Scientist: The target is a DUF6917 domain-containing protein from an unclassified Candidatus Bathyarchaeota, possibly just one domain of it. The site spans strands, loops and a bit of helix, and the design is a 77-residue minibinder.

Target: MSKSPYDTTKITPSLYGNRSPVEGKVVAILHVSFKDRGLKLIDTKSRAVLRHEIHEIMITDEKKAAPGGGADRVAAVAFFEITRGGLIVTGDAVTAAGHKIGDLVGYDENHMPNHLGIILYAPTLDEPTLAVGDKIAFRRPN

Starting binder: HSLEEIRRELRKAVIEQKKELKETGKETPRKRFILESTYALAKDDDLTKDDIKALIAHFLANFPEQKFKDSLSPLLN

Computed backbone of the complex, before any changes:
């Protein structure tokens, strides 16, 4: 039985205070999904990201997805470029063009140093509607 | 504590940890990335005091030695 990605004993916005949003823009849309991706999420809850870095957004509908866990059903959504750097943290709400696309649940470092995989939880694997140039934002949850 | 003070103390901790990891042979690519990215953000003029405090929490989550807890934890208040 998978654990909830929102376990407050492991993921709490109060550990990191009142952070400014981290922002980016979509540079490529991927339209790829997997039923058995075999992702392994690193144990760490936070990642520092710098302006101009290009990273990958993936979504999973698996509630077990968390730092130190994994995900098999995954949609690879987009590459995006960081336009305002900072710290992103598991539990952050992530929006594209102002619409929530998921909650940050972990990171995949399998493709570093080229890019970080950023994994979001969403209740479905339906791909969000995105266009190149759309604004990405990571915000602490309320 | 002032924004410049917390930036300075965080940068000092990063430098100290980089030196210690190099001297002890314990540096890994992940640790190097964390230290380098944290240092770069500690100098980023667009970040607020709260953002720098979050970077301190990030540093301590990855490098929880008592000396860093002693020097940095008071800055989170």
């Amino acid at each position: 039985m998978s654990k909830s990605p929102y376990d407050t004993t492991k993921i709490t916005p109060s550990l990191y205070g009142n952070r400014s949003p981290v922002e980016g823009k979509v540079v490529a849309i991927l339209h790829v999904s997997f039923k058995d991706r075999g992702l392994k999420l690193i144990d760490t809850k936070s990642r520092a990201v710098l302006r101009h870095e290009i990273h990958e957004i993936m979504i999973t509908d698996e509630k077990k997805a968390a730092p130190g866990g994994g995900a098999d059903r995954v949609a690879a959504v987009a590459f995006f470029e960081i336009t305002r750097g900072g710290l992103i943290v598991t539990g952050d709400a992530v929006t594209a063009a102002g619409h929530k696309i998921g909650d940050l649940v972990g990171y995949d470092e399998n493709h570093m140093p080229n890019h970080l995989g950023i994994i979001l939880y969403a209740p479905t694997l339906d791909e969000p509607t995105l266009a190149v140039g759309d604004k990405i934002a990571f915000r602490r949850p309320n | 504590h002032s924004l410049e003070e917390i930036r300075r103390e965080l940068r000092k901790a990063v430098i100290e940890q980089k030196k210690e990891l190099k001297e002890t042979g314990k540096e890994t690519p992940r640790k190097r990335f964390i230290l380098e990215s944290t240092y770069a953000l500690a100098k980023d003029d667009d970040l607020t005091k709260d953002d720098i405090k979050a970077l301190i929490a990030h540093f301590l989550a990855n490098f929880p030695e008592q000396k860093f807890k002693d020097s940095l934890s008071p800055l989170l208040n």

Colleague: All structures and binding outcomes here are computed, not measured. The binder meets the target mainly through helices 2 and 3 and the loop between them. Each step edits the best binder so far, which we call the reference.

Scientist: Should I expect Asp50→Glu and Asp51→Glu, in helix 3, to boost binding?

Colleague: No, expect a steep decline. Asp50 rests on target Asn18, while Asp51 hydrogen-bonds to target Ser20 and forms a salt bridge with Arg84. The variant has no reliable placement. Both charges survive, so the extra length may be the trouble.

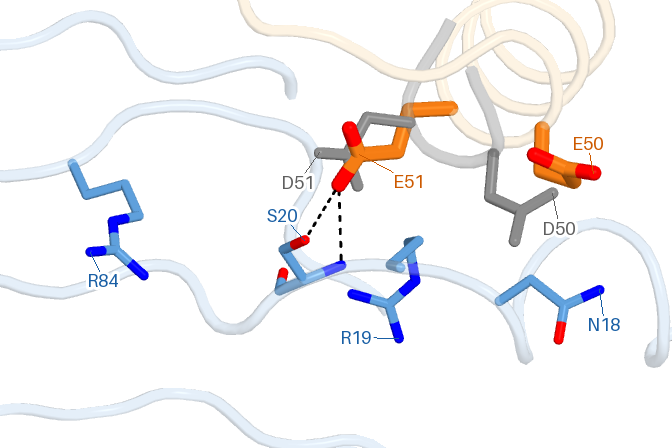
Asp50→Glu and Asp51→Glu near target Asn18, Ser20 and Arg84, with old side chains gray, new ones orange and target residues blue. The close-ups each come from a single predicted structure, whose polar contacts are dashed; only those that persist from model to model count as bonds in the text.

Scientist: Is Leu41→Ile in helix 2, with Leu47→Phe in the following loop, an improvement over the reference?

Colleague: No, it's a predicted step backward. Leu41 lies against target Ala48, Leu50, Gly85 and Gly86, and isoleucine loses Gly85. Phe47 settles on target Arg84 through Gly86, where leucine only grazed, but binder Leu55 leaves target Leu87. Either edit could be responsible.

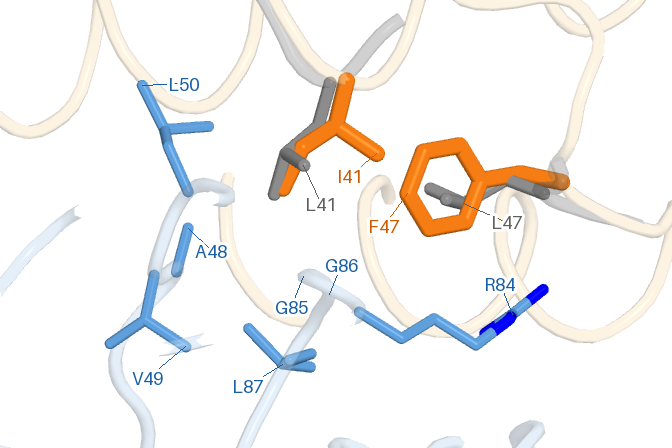
Leu41→Ile and Leu47→Phe beside target Leu50 and Arg84 through Leu87.

Scientist: Is binding preserved, improved or reduced following Ala54→Met in helix 3?

Colleague: Greatly reduced, in the prediction. Alanine sits against target Tyr16 and Arg19. Methionine also reaches Leu87, but binder Ala57 loses target Tyr16, suggesting that the bulk props the helix away.

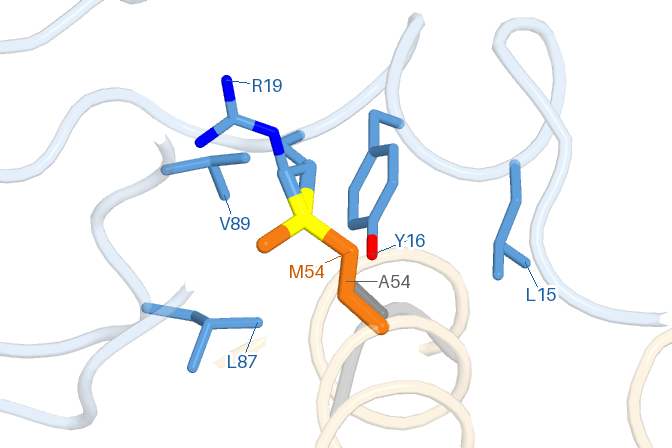
Ala54→Met among target Tyr16, Arg19 and Leu87.

Scientist: Do Arg30→Glu in helix 2 and Leu55→Phe in helix 3 strengthen binding?

Colleague: No, predicted binding gets weaker. Arg30 touches target Ile42 and forms a salt bridge with Glu109. Glutamate loses both interactions and puts like charges together, a plausible cost. Phe55 keeps target Leu87 and adds Gly86, and its share in the outcome is unclear.

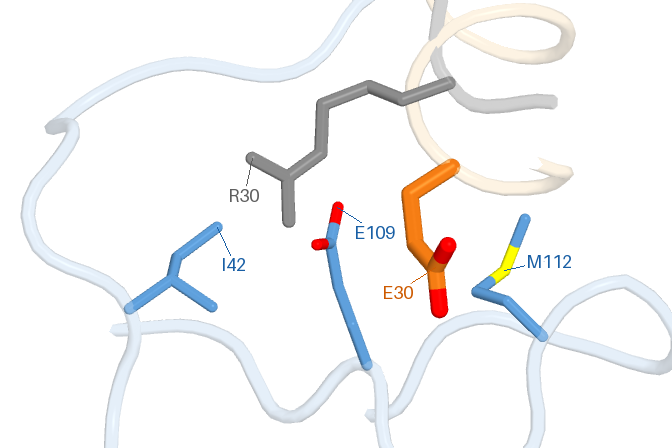
Arg30→Glu near target Ile42, Glu109 and Met112.

Scientist: Should I expect a boost from Arg30→Met and Leu41→Lys?

Colleague: No, expect a large decline. Met30 touches target Glu109 and Met112 but cannot form the salt bridge. Lys41 loses target Ala48 and brings a charge into a nonpolar patch, which probably hurts too.

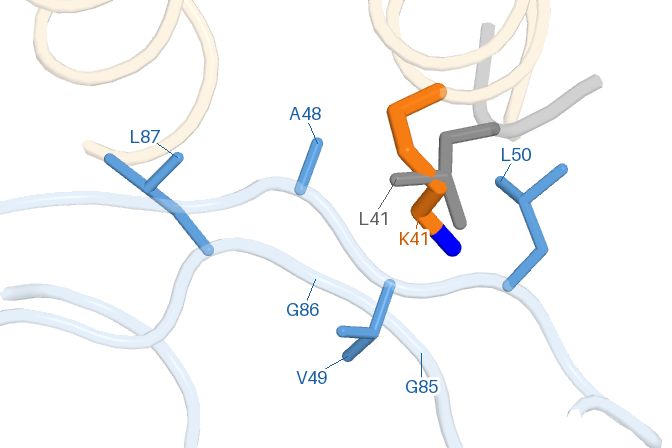
Leu41→Lys beside target Ala48, Leu50, Gly85 and Gly86.

Scientist: Does Ser37→Ile in helix 2, with Asp46→Asn in the loop, improve on the reference?

Colleague: No, the prediction is a setback. Ile37 extends serine's contact with target Leu50 to Ala48 and Val49, and Asn46 keeps the backbone hydrogen bond to target Arg84. These contacts don't explain the decline.

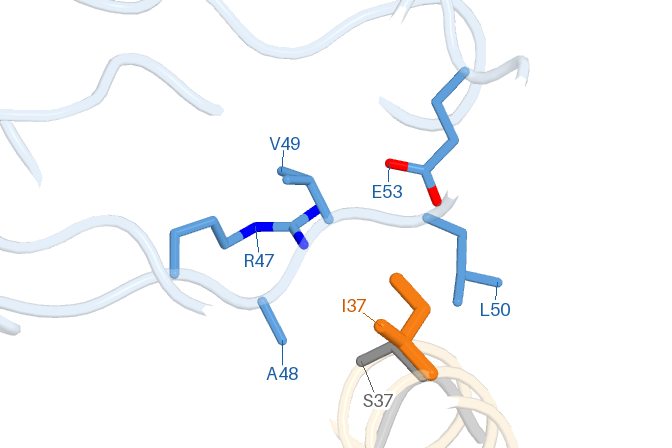
Ser37→Ile against target Ala48, Val49 and Leu50.

Scientist: What happens to binding after Leu41→His and Leu47→Gln?

Colleague: It is predicted to fall sharply, and the binder finds no dependable position. A polar ring may suit the patch around target Leu50 poorly, though this pair alone cannot separate the edits.

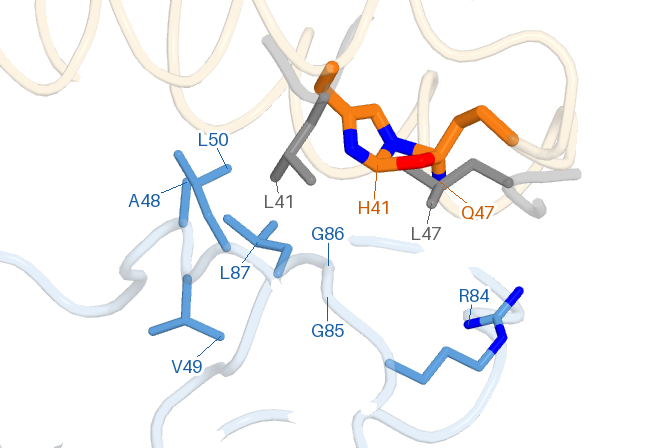
Leu41→His and Leu47→Gln, laid onto the earlier pose, near target Leu50, Arg84 and Gly85.

Scientist: Do Leu55→Met and Ala57→Pro, both in helix 3, strengthen binding?

Colleague: No, modelled binding stays about the same. Methionine preserves the hydrophobic contact with target Leu87. Proline keeps target Tyr16 and adds Leu15, but its tendency to strain helices may offset that. The reference stays.

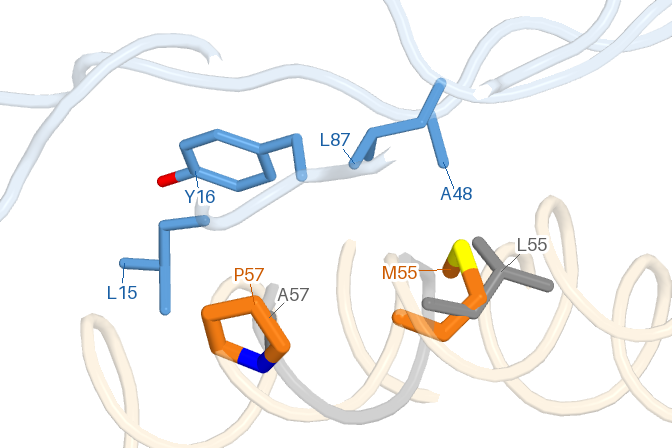
Leu55→Met and Ala57→Pro near target Leu15, Tyr16 and Leu87.

Scientist: Is a boost likely from Arg30→His and Leu47→Tyr?

Colleague: No, expect no real change, so neither is kept. His30 trades the salt bridge with target Glu109 for a hydrogen bond, and Tyr47 gains one to the backbone of target Gly85. The salt bridge seems replaceable, at least in this combination.

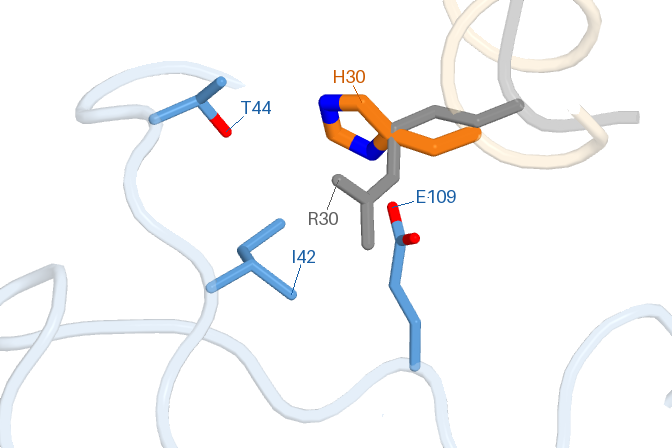
Arg30→His near target Ile42, Thr44 and Glu109.

Scientist: Is the Asp51→Asn variant an improvement?

Colleague: No, it's a long step backward in the prediction. Asparagine still hydrogen-bonds to target Ser20 but loses the salt bridge with Arg84, and binder Asp46 loses its bond to that arginine too. With size nearly unchanged, this points to the charge.

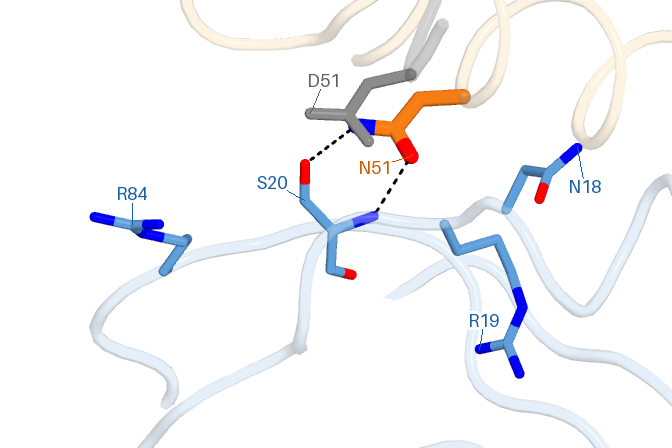
Asp51→Asn between target Ser20 and Arg84.

Scientist: Is binding preserved, improved or reduced following Leu47→Gln, with Lys69→Ile in helix 4?

Colleague: Improved, as modelled, and this becomes the reference. Glutamine's amide hydrogen-bonds to the backbone of target Gly85, which leucine only brushed. Neither residue at 69 has a lasting target contact. The new bond may help, but the credit belongs to the pair. It also makes His41 the likelier cause of the earlier drop with Gln47.

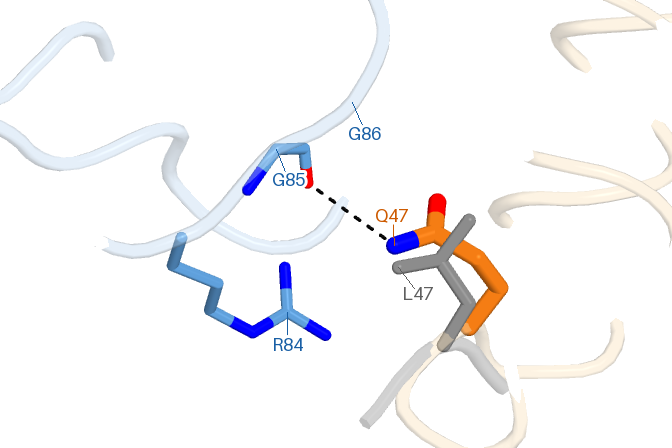
Leu47→Gln beside target Arg84, Gly85 and Gly86.

Scientist: Does Asp46→Trp, with Leu60→Phe in helix 3, strengthen binding?

Colleague: No, computed binding weakens. Trp46 retains the backbone bond to target Arg84, and Phe60 touches target Ile11 as leucine does. However, binder Leu41 loses target Gly85 and binder Leu55 loses target Leu87, so the larger rings may disturb the fit.

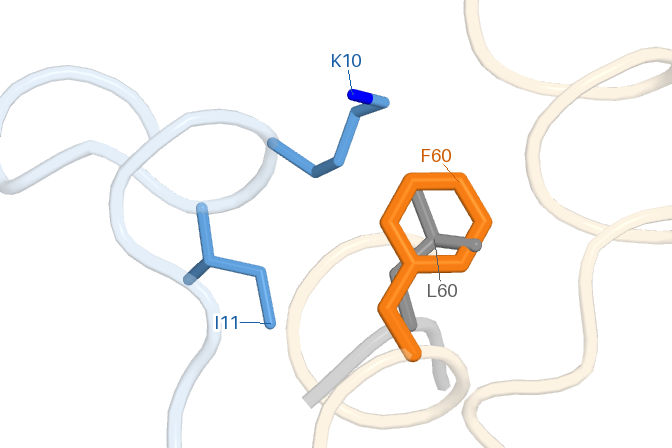
Leu60→Phe near target Lys10 and Ile11.

Scientist: Should I expect Asp51→Trp to boost binding?

Colleague: No, expect a severe decline, with no trustworthy pose. A bulky neutral ring presumably cannot replace aspartate's polar links to target Ser20 and Arg84.

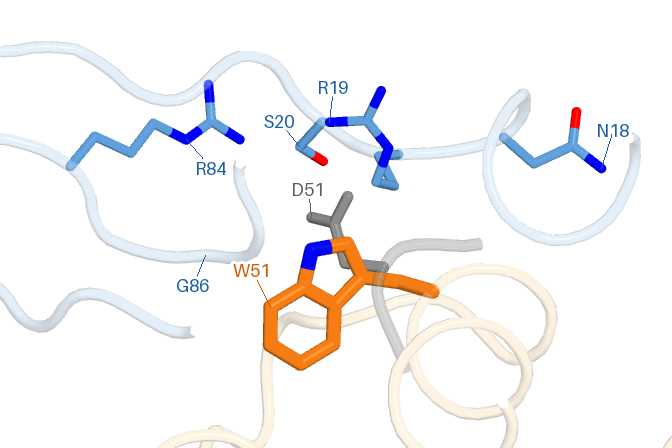
Asp51→Trp near target Arg19, Ser20 and Arg84.

Scientist: Does Ala61→Lys, in helix 3, beat the reference?

Colleague: No, it's predicted to be far worse. Alanine only skims target Tyr16, and the lysine variant cannot be placed with confidence. There may be no room for a long, charged side chain.

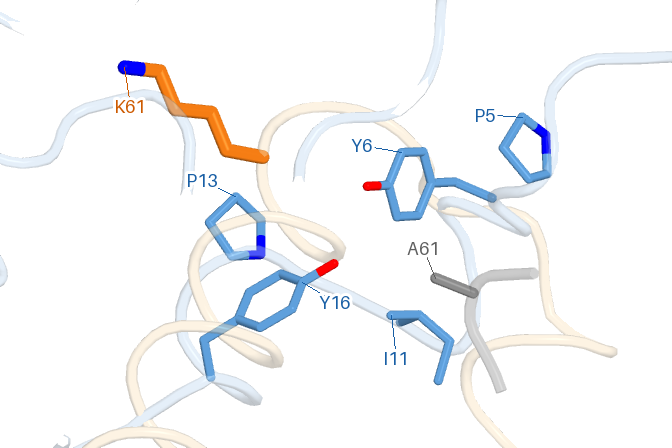
Ala61→Lys, laid onto the earlier pose, near target Tyr6, Ile11 and Tyr16.

Scientist: How does binding fare after Asp51→Tyr, with Pro64→Tyr in the loop beyond helix 3?

Colleague: Predicted binding is much reduced. Tyr51 touches target Arg19 and Gly86 and hydrogen-bonds to the Leu87 backbone, but gives up Ser20 and Arg84. Tyr64 reaches target Asp7, where proline has no steady partner. The earlier results at 51 make the lost aspartate the main suspect.

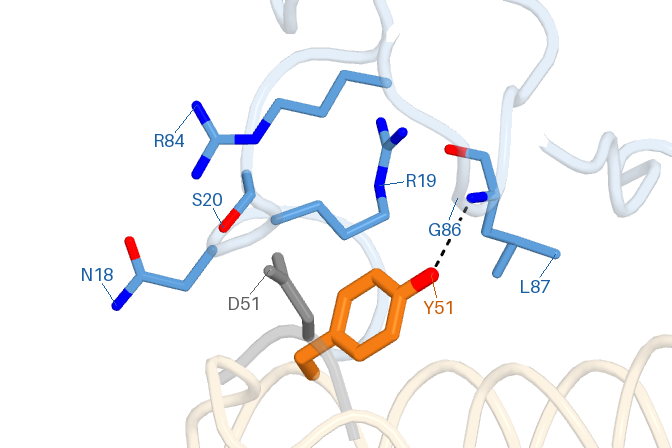
Asp51→Tyr among target Arg19, Ser20, Arg84 and Leu87.

Scientist: Does Lys53→Phe, in helix 3, strengthen binding?

Colleague: No, modelled binding gets much weaker. Both side chains merely graze target Leu15, yet the binder shifts, and its Ser37, Leu41 and Leu55 lose target Leu50, Gly85 and Leu87, respectively. The local contact doesn't explain why.

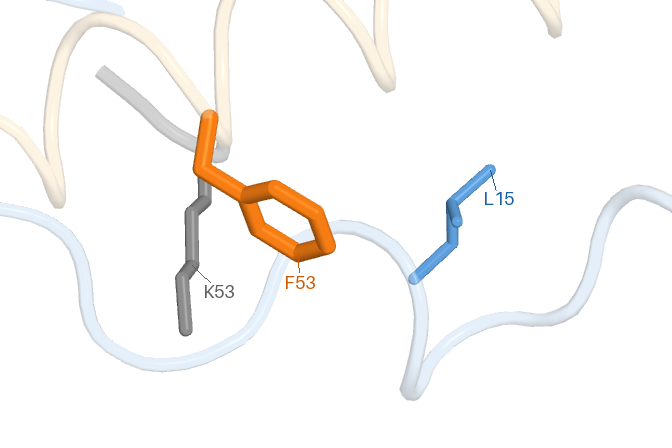
Lys53→Phe beside target Leu15.

Scientist: Should I expect a boost from Ala57→Ile?

Colleague: Yes, a boost is likely, and this is the new reference. Alanine touches only target Tyr16, whereas isoleucine also reaches Tyr6 and Leu15, apparently filling a hydrophobic space. Binder Leu60 and Leu76 now meet target Tyr6 too, and binder Ser73 hydrogen-bonds to it.

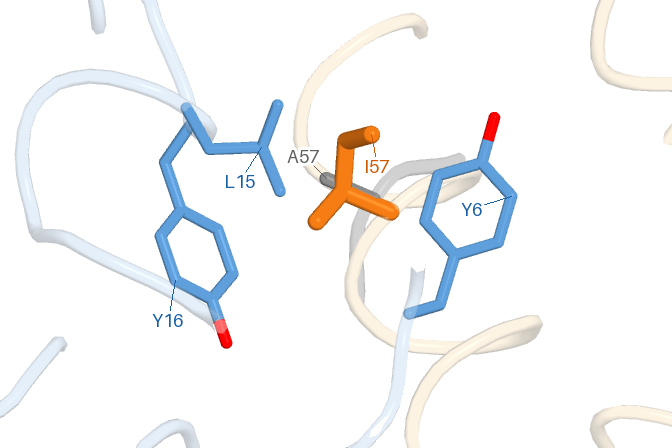
Ala57→Ile among target Tyr6, Leu15 and Tyr16.

Scientist: Is Asp46→Glu an improvement?

Colleague: No, it's predicted to be on par, so it isn't kept. The hydrogen bond to target Arg84 uses the binder's backbone, which may be why a slightly longer acid matters little.

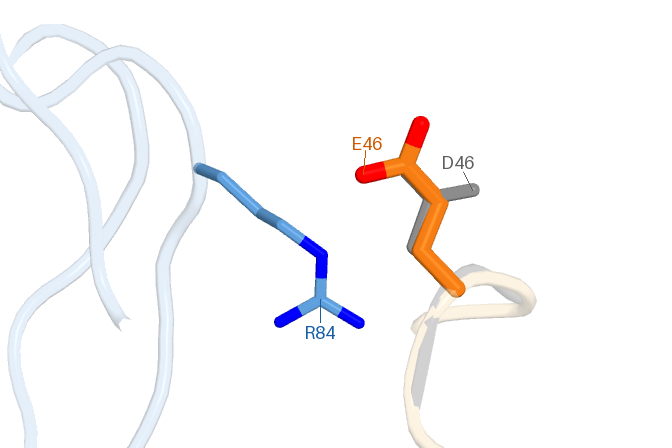
Asp46→Glu beside target Arg84.

Scientist: Is binding preserved, improved or reduced following Ile6→Leu in helix 1 and Phe33→Gln in helix 2?

Colleague: Sharply reduced, by prediction. Position 6 has no steady target contact either way. Phe33 lies against target Arg47 and Met112, while glutamine holds neither. The binder moves, losing contacts with target Leu50, Arg84 and Gly85. The missing ring is the likelier cause, though it isn't isolated.

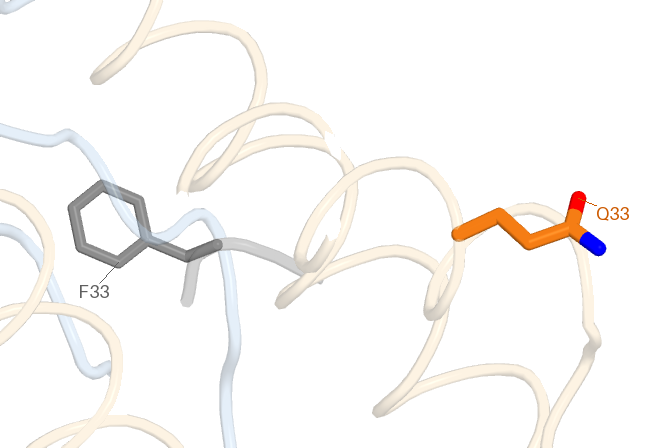
Phe33→Gln, with the old binder laid onto the new pose and no target residue close enough to draw.

Scientist: Which design is best overall?

Colleague: The one carrying Leu47→Gln, Lys69→Ile and Ala57→Ile. It is predicted to bind far better than the start, with a confidently modelled interface in which Ile69 also touches target Tyr6.

Final binder: HSLEEIRRELRKAVIEQKKELKETGKETPRKRFILESTYALAKDDDQTKDDIKALIIHFLANFPEQKFIDSLSPLLN

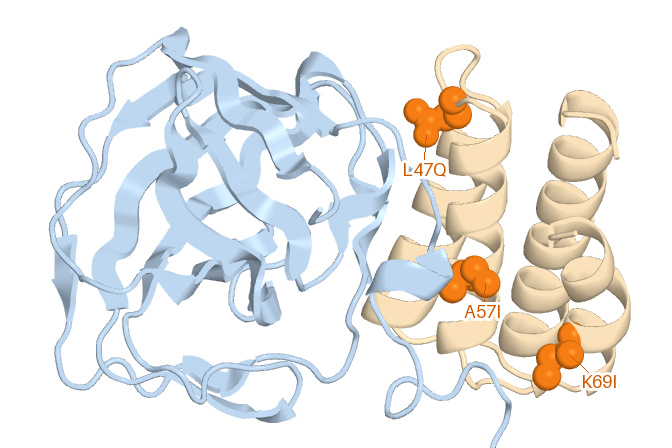
The final complex, with the target pale blue, the binder pale orange and the changed side chains as orange spheres.

Scientist: So what does this target want from a binder?

Colleague: The predictions favor a short acid at binder position 51, linking target Ser20 and Arg84, and a branched hydrophobic residue at 57, against target Tyr6, Leu15 and Tyr16. Paired edits also suggest keeping Leu41 by target Leu50, Phe33 on target Arg47 and Met112, and a hydrogen-bond donor at 30 for target Glu109. Gln47, bonding to target Gly85, is favored together with Ile69.

They argue against replacing Asp51, putting long side chains in place of Ala54 or Ala61, or swapping Lys53 for phenylalanine, and probably against polar residues at 41. Extra contacts seem to pay only when the existing fit survives.